# Antibody variants against a NIPSNAP domain-containing protein

A tryptophan on a strand marks this site on a NIPSNAP domain-containing protein, with loops and helices bearing arginine and lysine around it. The binder is an antibody Fv. All structures and outcomes here come from computation, not from laboratory measurement.

Target sequence: MIHQLRIYEIFEHNKSAFHARFRDHAQRIMRKYGFEIVSMWEANSSQRTEFVYLLTWPDEVTKNAAWAKFMADEEWKEIKRVTSAEHGDLVGSIEDRVLVPTDYSPAFPGSS

Starting Fv: VH: EVTLKESGPALVKPTQTLTLTCTFSGFSLSTSNMGFGWIRQPPGKALEWLANIYYFDEKVYNPSLKNRLTISKDTSKNQVVLTMTNMDPVDTATYYCARVIWASFPVWGQGTMVTVSS VL: DIQMTQSPSSLSASVGDRVTITCLASEDIYLLLAWYQQKPGKAPKLLIYAASHLQSGVPSRFSGSGSGTDYTLTISSLQPEDFATYYCQQSFDNIFTFGGGTKVEIK

Predicted complex (target, then binder):
Amino acid sequence: MIHQLRIYEIFEHNKSAFHARFRDHAQRIMRKYGFEIVSMWEANSSQRTEFVYLLTWPDEVTKNAAWAKFMADEEWKEIKRVTSAEHGDLVGSIEDRVLVPTDYSPAFPGSS
Amino acid sequence: EVTLKESGPALVKPTQTLTLTCTFSGFSLSTSNMGFGWIRQPPGKALEWLANIYYFDEKVYNPSLKNRLTISKDTSKNQVVLTMTNMDPVDTATYYCARVIWASFPVWGQGTMVTVSS
Amino acid sequence: DIQMTQSPSSLSASVGDRVTITCLASEDIYLLLAWYQQKPGKAPKLLIYAASHLQSGVPSRFSGSGSGTDYTLTISSLQPEDFATYYCQQSFDNIFTFGGGTKVEIK
């Protein structure tokens, strides 16, 4: 079991459109390919606004296959095109980290 | 450890609405990001998936039964509820609730038998 | 809707035999396949998820393989406690479909 931490730069002027796209479309299409989101947060600093989410995967092979299918999904590509045309870029830089739990890490609530 | 228990009527008359409740222990729905589903099995027959509910109230239904099914959460009672309208004798089955993760069901309740007859 | 064809519907084998059960999907399901064991009067038990991943606590004699539309559960050396009905389950597009089941009987 591994985790994947995703950190998106998002923008105050259009973050409502980002959240609508993620909430109403990205999550559903991700589930089509077997994604499992542990949790999602907004984070703010003096430098930028961020959308942060944590994924859980059986292994890295499963993660890589699922991401390839999601990024190639024609509905998702069209949703990104339409929303960018209407609102401008919704996502700036993206940080992505594969995480392996330490042996002293407490389990997430509801983990089995 | 998460555990699940189904509850509801053992006998339902044709055309009535069935309401089933899945009660969870070992965690709280108000603080947990878990998905849950309902699956049924008629006596001697295969498993049939009914519906899932996910942590952001996203709901997915078996397309062949979508018009008869409603799934919901009651976080204050630590419960997931399934409602199925217009019951028929062919709906006689054992009904299971289960946790869903990675598009699979690793934890199941013991099941509850529902008989539909006049 | 994706159809799952599971075969055989039943089989009989001796302790120690290698057993294979197959599931065919009507279209690509992108490794989104699980296998379950069910004994009479019990809830199903997850064996394999994501086509090939062994669930915690499941004996290593169980394995899953396949891709695209064709998937296989293998029991490398059948044991007496493996008498059960086995189900595959696909979950592409967040719609869940079970196979018809395979009843495994021990000779």
């Amino acid at each position: 079991m591994i985790h994947q931490l995703r950190i998106y730069e998002i923008f105050e002027h259009n973050k409502s459109a980002f959240h609508a796209r993620f909430r109403d479309h990205a999550q559903r299409i991700m589930r089509k390919y077997g994604f499992e989101i542990v949790s999602m947060w907004e984070a703010n600093s003096s430098q930028r606004t961020e959308f942060v989410y944590l994924l859980t995967w059986p292994d890295e092979v499963t993660k890589n296959a699922a991401w390839a299918k999601f990024m190639a999904d024609e509905e998702w590509k069209e949703i990104k095109r339409v929303t960018s045309a209407e609102h401008g870029d919704l996502v700036g830089s993206i940080e992505d980290r594969v995480l392996v739990p330490t042996d002293y890490s407490p389990a997430f609530p509801g983990s089995s | 450890e998460v555990t699940l228990k189904e509850s509801g009527p053992a006998l339902v008359k044709p055309t009535q609405t069935l309401t089933l409740t899945c009660t969870f222990s070992g965690f709280s729905l108000s603080t947990s990001n878990m998905g849950f589903g309902w699956i049924r099995q008629p006596p001697g027959k295969a498993l049939e998936w009914l519906a899932n509910i996910y942590y952001f109230d996203e709901k997915v239904y078996n397309p062949s039964l979508k018009n008869r099914l409603t799934i919901s959460k009651d976080t204050s009672k630590n419960q997931v509820v399934l409602t199925m309208t217009n019951m028929d004798p062919v709906d006689t089955a054992t009904y299971y609730c289960a946790r869903v993760i990675w598009a699979s069901f690793p934890v199941w309740g013991q099941g509850t038998m529902v008989t539909v007859s006049s | 809707d994706i159809q799952m064809t599971q075969s055989p519907s039943s089989l009989s084998a001796s302790v120690g035999d290698r057993v294979t059960i197959t599931c065919l999907a009507s279209e690509d399901i992108y490794l989104l396949l699980a296998w379950y064991q069910q004994k009479p009067g019990k809830a199903p038990k997850l064996l394999i998820y994501a086509a090939s991943h062994l669930q915690s606590g499941v004996p290593s004699r169980f394995s899953g393989s396949g891709s695209g539309t064709d998937y296989t559960l293998t029991i490398s050396s059948l044991q007496p406690e493996d008498f059960a009905t086995y189900y595959c389950q696909q979950s592409f597009d967040n719609i869940f479909t079970f196979g018809g089941g395979t009843k495994v009987e021990i000779k």

HC and LC mark the antibody's heavy and light chains, and residues without a prefix belong to the target. Numbering runs sequentially along each chain. Each mutant is made from, and compared with, the best design so far, called the incumbent.

## 1. LC H53->N

LC H53, in CDR-L2, rests against P58 and D59 and hydrogen bonds to D59 and T62. The mutant ranks about level with the start and is set aside. Asparagine keeps the P58 contact and the D59 bond, which may be enough to stand in for histidine.

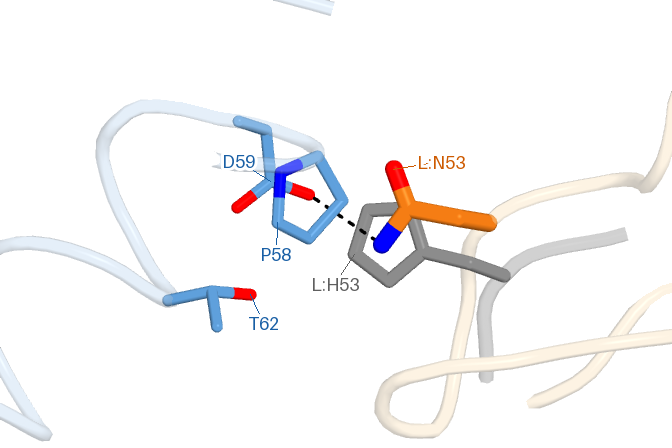
LC H53->N beside P58, D59 and T62, with the old side chain gray, the new one orange and target residues blue. Each close-up shows one of several predicted models, with close polar atoms joined by dashes; the text counts only contacts that most of the models share.

## 2. HC Y54->E

In CDR-H2, HC Y54 lies against R31. Predicted binding holds steady, so tyrosine stays. Glutamate forms a salt bridge with R31, but LC N94 loses touch with that arginine, and the changes may cancel.

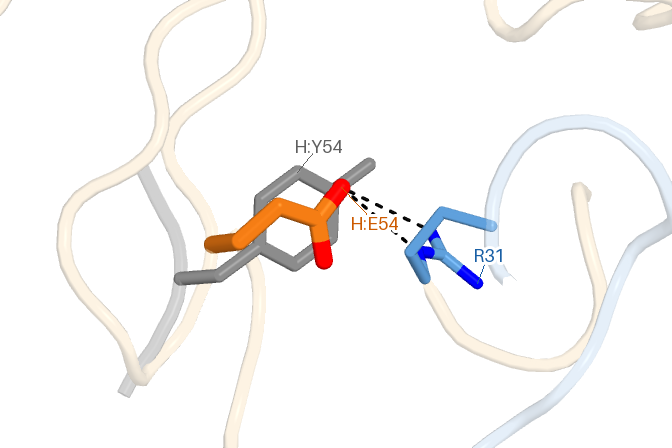
HC Y54->E next to R31.

## 3. HC S32->G

HC S32 of CDR-H1 only grazes P109 and G110. Computed binding hardly moves, and the incumbent stands. Glycine makes no lasting target contact, which suggests that the serine side chain contributes little.

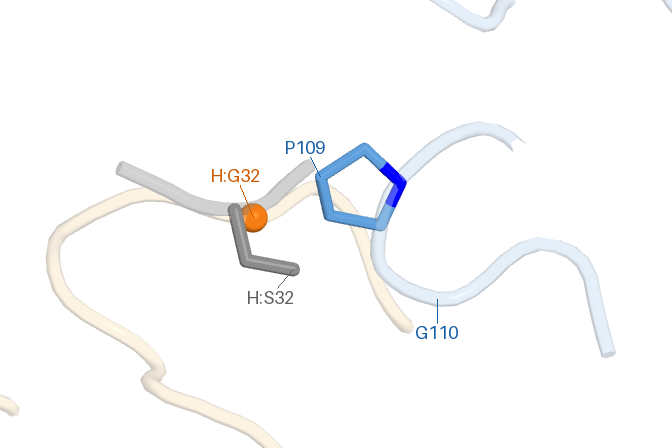
HC S32->G with P109 and G110.

## 4. HC N33->L

Next along that loop, HC N33 hydrogen bonds to the V38 backbone. This mutant ranks about the same and is not kept. Leucine cannot make the bond but leans on V38, perhaps compensating with nonpolar contact.

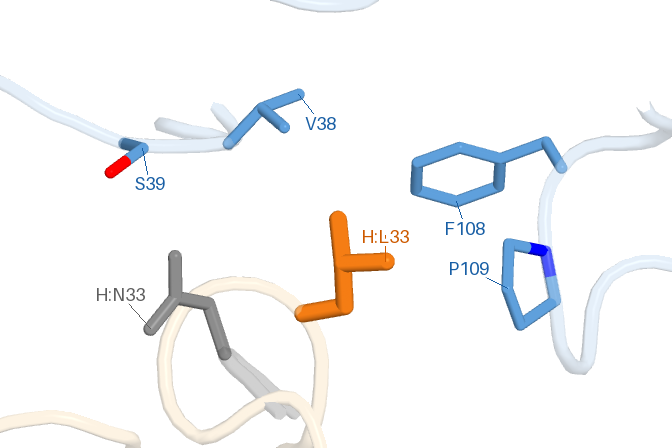
HC N33->L among V38, S39, F108 and P109.

## 5. HC Y55->W

HC Y55, in CDR-H2, hydrogen bonds to Q27 and touches I37 and M40. Tryptophan leaves predicted binding essentially unchanged, and tyrosine remains. The larger ring covers I37, V38, S39 and M40 but gives up the Q27 bond, apparently an even trade.

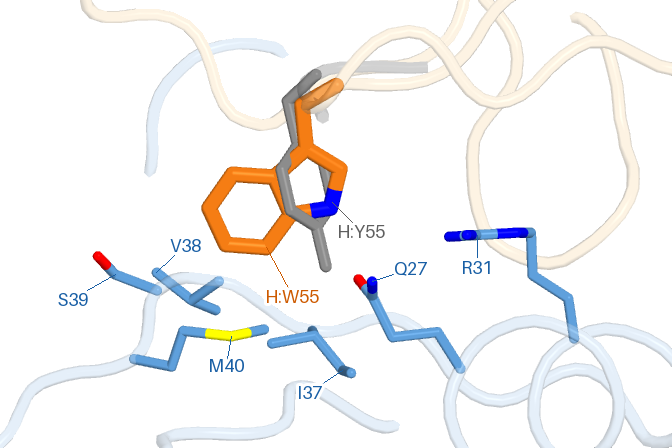
HC Y55->W with Q27, R31 and I37 through M40.

## 6. HC N33->Q

This mutation lengthens the amide side chain that bonds to the V38 backbone. The ranking is similar, so asparagine stays. Glutamine merely brushes E36, V38 and S39. Together with the leucine mutant, this suggests that the bond is dispensable.

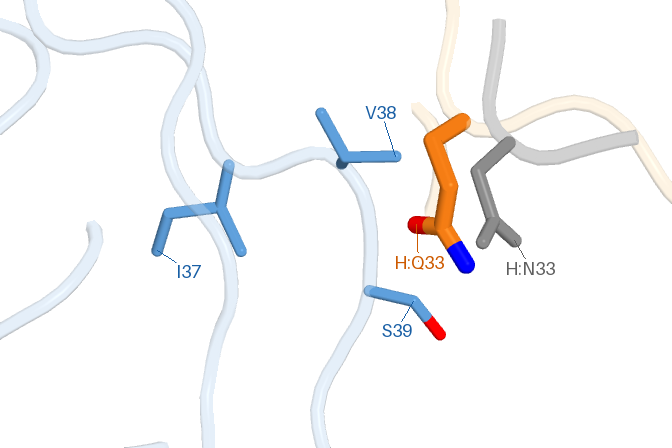
HC N33->Q near I37, V38 and S39.

## 7. LC D93->L

LC D93, in CDR-L3, sits against K32, and their backbones share a hydrogen bond. Predicted binding is stronger, and the mutant becomes the incumbent.

Leucine preserves the backbone bond and meets Y33, whose ring plausibly suits a nonpolar neighbor better than a carboxylate. Other contacts change too: HC E58 reaches R28 and LC Y30 bonds to K69, while HC N33 loses its V38 bond. The benefit may therefore not be wholly local.

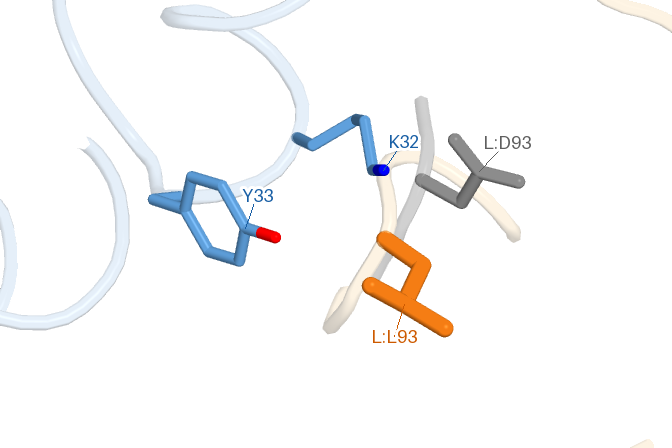
LC D93->L beside K32 and Y33.

## 8. HC I101->L

HC I101 of CDR-H3 contacts E36. Computed binding stays level, and isoleucine is retained. Leucine touches the same glutamate, so the branching of the side chain seems unimportant here.

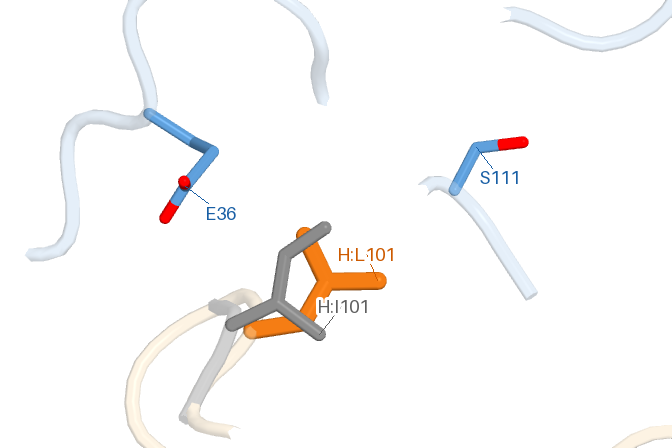
HC I101->L with E36 and S111.

## 9. HC R99->H

Also in CDR-H3, HC R99 lies against G110 and hydrogen bonds to its backbone. The mutant ranks alongside the incumbent without replacing it. Histidine makes the same backbone bond, suggesting that arginine's length and charge are not required.

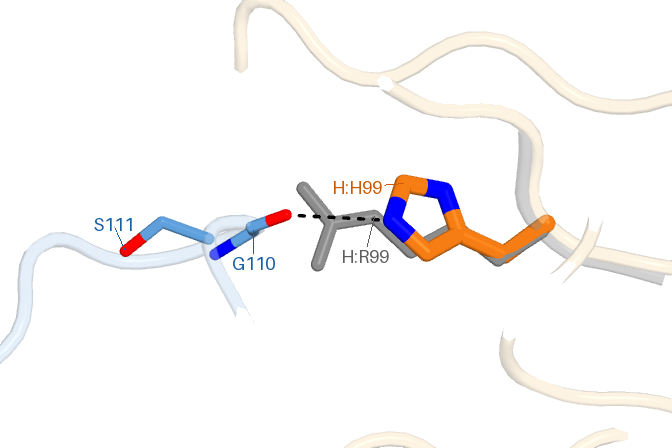
HC R99->H near G110 and S111.

## 10. HC M34->V

HC M34 reaches G110 from CDR-H1. There is little change in predicted binding, and methionine stays. The shorter valine only skims G110, so close contact here probably adds little.

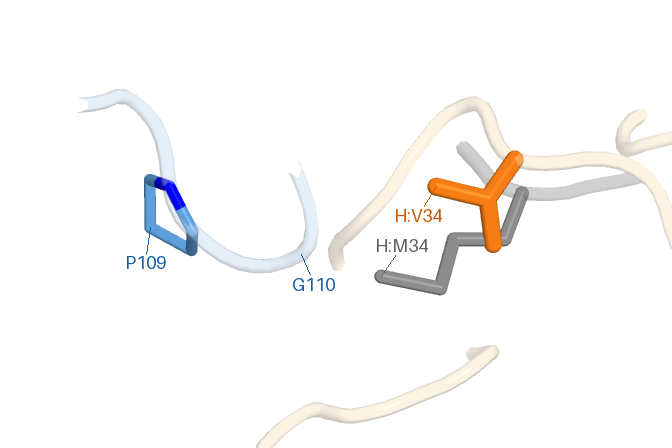
HC M34->V beside P109 and G110.

## 11. LC H53->N

The first mutation returns in a design carrying LC L93. Here LC H53 touches P58 and D59 and bonds to D59, but not to T62. Computed binding goes up, and asparagine is carried forward.

It retains only the D59 bond, while HC F56 gains contact with M40. These contacts do not clearly explain the gain, since that M40 contact also appears in the neutral mutants 8 and 9. Histidine may be cheaper to replace once it has no T62 bond to lose.

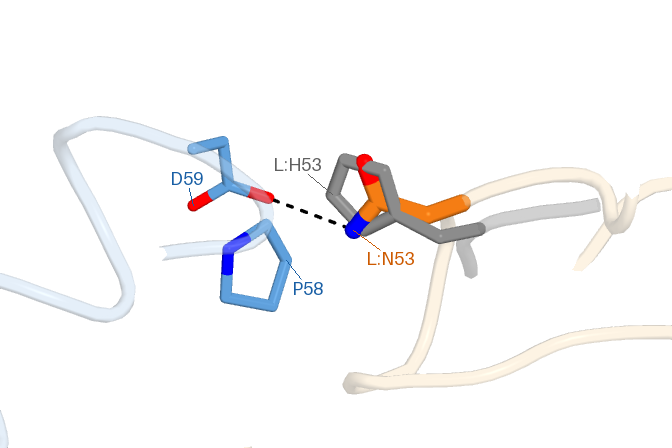
LC H53->N with P58 and D59.

## 12. LC Y30->D

LC Y30, in CDR-L1, lies along K69 and hydrogen bonds to it. The mutant ranks better and takes over as incumbent. Aspartate touches A65 and K69, but the new salt bridge to K69 comes from nearby LC D28. A smaller side chain and a more acidic loop probably accommodate the lysine better.

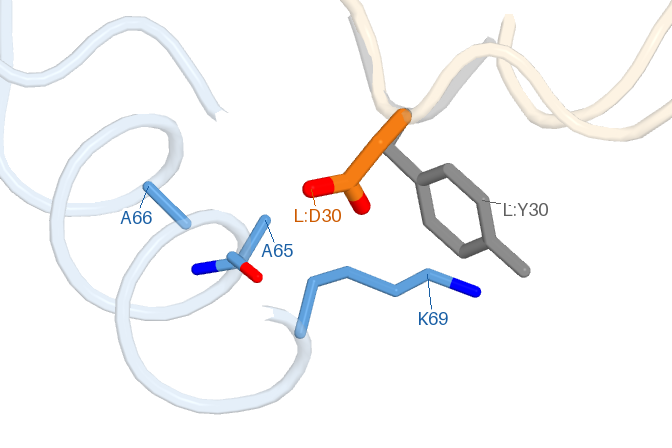
LC Y30->D near A65, A66 and K69.

## 13. HC E58->Q

HC E58 of CDR-H2 contacts R28 and forms a salt bridge with R31. Predicted binding is far weaker, so glutamate stays.

Glutamine still touches R28, but the bridge disappears and the antibody shifts on the target. The HC R99 bond to G110, the LC D28 bridge to K69 and the LC D30 contact with A65 are lost as well. Because glutamine is nearly the same size as glutamate, the charge likely helps fix the orientation of the whole Fv.

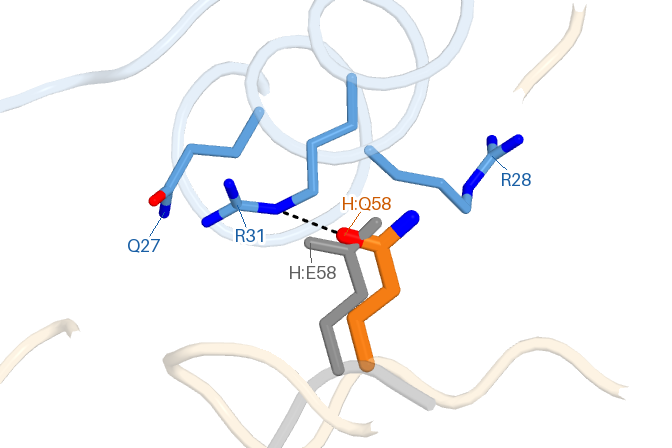
HC E58->Q with Q27, R28 and R31.

## 14. HC R99->Q

In the incumbent, HC R99 still bonds to the G110 backbone. Computed binding is much the same, and arginine remains. Glutamine scarcely reaches G110, while HC Y55 regains its Q27 bond and M40 contact. As histidine is also tolerated, this position appears permissive, though those gains could mask a cost.

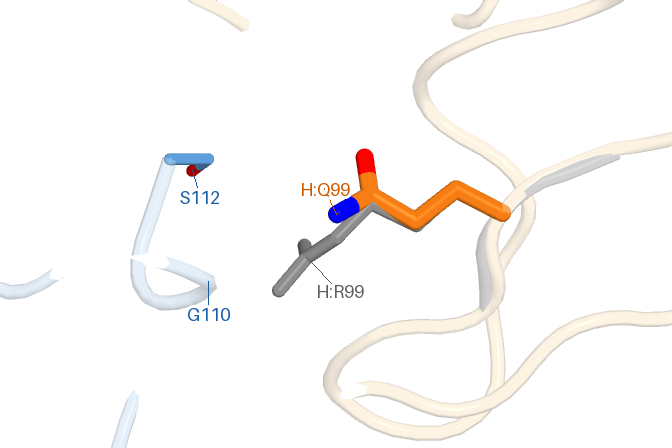
HC R99->Q beside G110 and S112.

## 15. LC S91->I

LC S91, in CDR-L3, has only a glancing contact with K32. The mutant ranks far worse and is dropped.

Isoleucine finds no stable target contact, and neighboring LC F92 loses Y33 and K69. The salt bridge to K69 passes from LC D28 to LC D30. A bulky, branched side chain probably disturbs the loop that presents LC F92, so a residue can matter while hardly meeting the target.

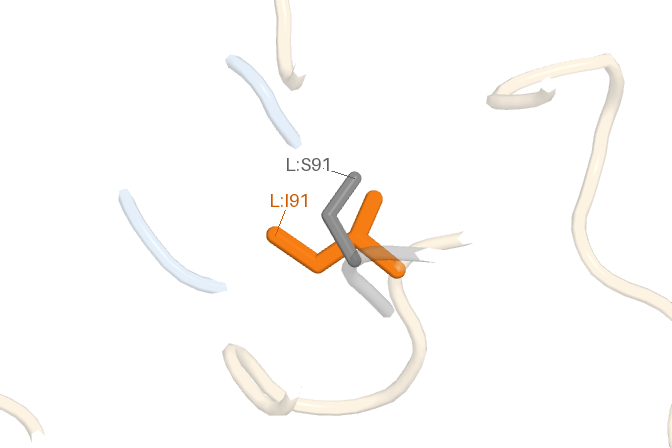
LC S91->I, with no target residue near enough to draw.

## 16. HC F56->D

HC F56, in CDR-H2, now rests on Q27 and M40. With aspartate, predicted binding is stronger, and the mutation is kept. HC D56 joins HC E58 in forming salt bridges with R31, and HC Y55 recovers its Q27 bond. Charge pairing seems worth more here than the ring's contacts. Placement or background evidently matters too, since HC Y54->E bridges the same arginine without benefit.

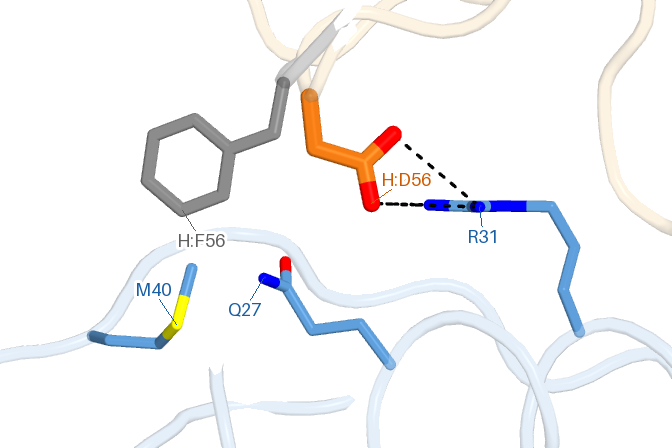
HC F56->D among Q27, R31 and M40.

## The resulting design

Mutant 16 is the overall best. It carries LC D93->L, LC H53->N, LC Y30->D and HC F56->D, ranks far better than the start, and has a confidently predicted interface.

Final Fv: VH: EVTLKESGPALVKPTQTLTLTCTFSGFSLSTSNMGFGWIRQPPGKALEWLANIYYDDEKVYNPSLKNRLTISKDTSKNQVVLTMTNMDPVDTATYYCARVIWASFPVWGQGTMVTVSS VL: DIQMTQSPSSLSASVGDRVTITCLASEDIDLLLAWYQQKPGKAPKLLIYAASNLQSGVPSRFSGSGSGTDYTLTISSLQPEDFATYYCQQSFLNIFTFGGGTKVEIK

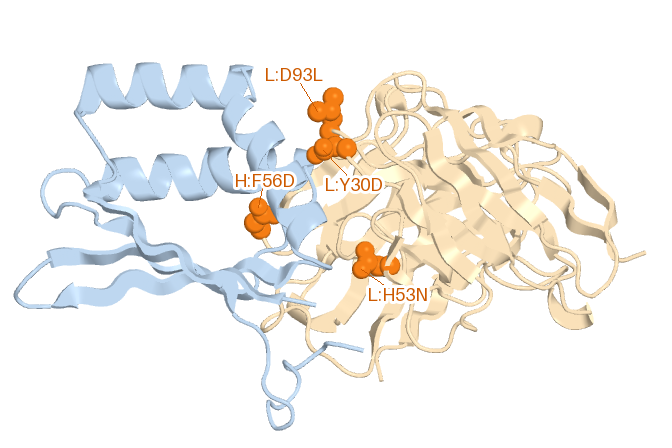
The whole final complex, with the target pale blue, the binder pale orange and side chains that differ from the start as orange spheres.

## What this target wants

The predictions favor acidic side chains facing the target's basic helical residues: HC D56 and HC E58 at R31, and LC D28 and LC D30 near K69. Around Y33 they favor nonpolar contact from LC L93, alongside LC L32 and LC F92. Opposite D59, asparagine is preferred at LC position 53 once LC L93 is present.

HC W102 contacts M1, E36, T56, W57 and P58 and forms hydrogen bonds with E36 and T56. It looks like an aromatic anchor, although no mutant tests it. The substitutions tried at HC positions 32, 33, 34, 54, 55, 99 and 101 make little difference.

The predictions argue most strongly against neutralizing HC E58 or putting a bulky residue such as isoleucine at LC position 91. They favor keeping the first acidic and the second small.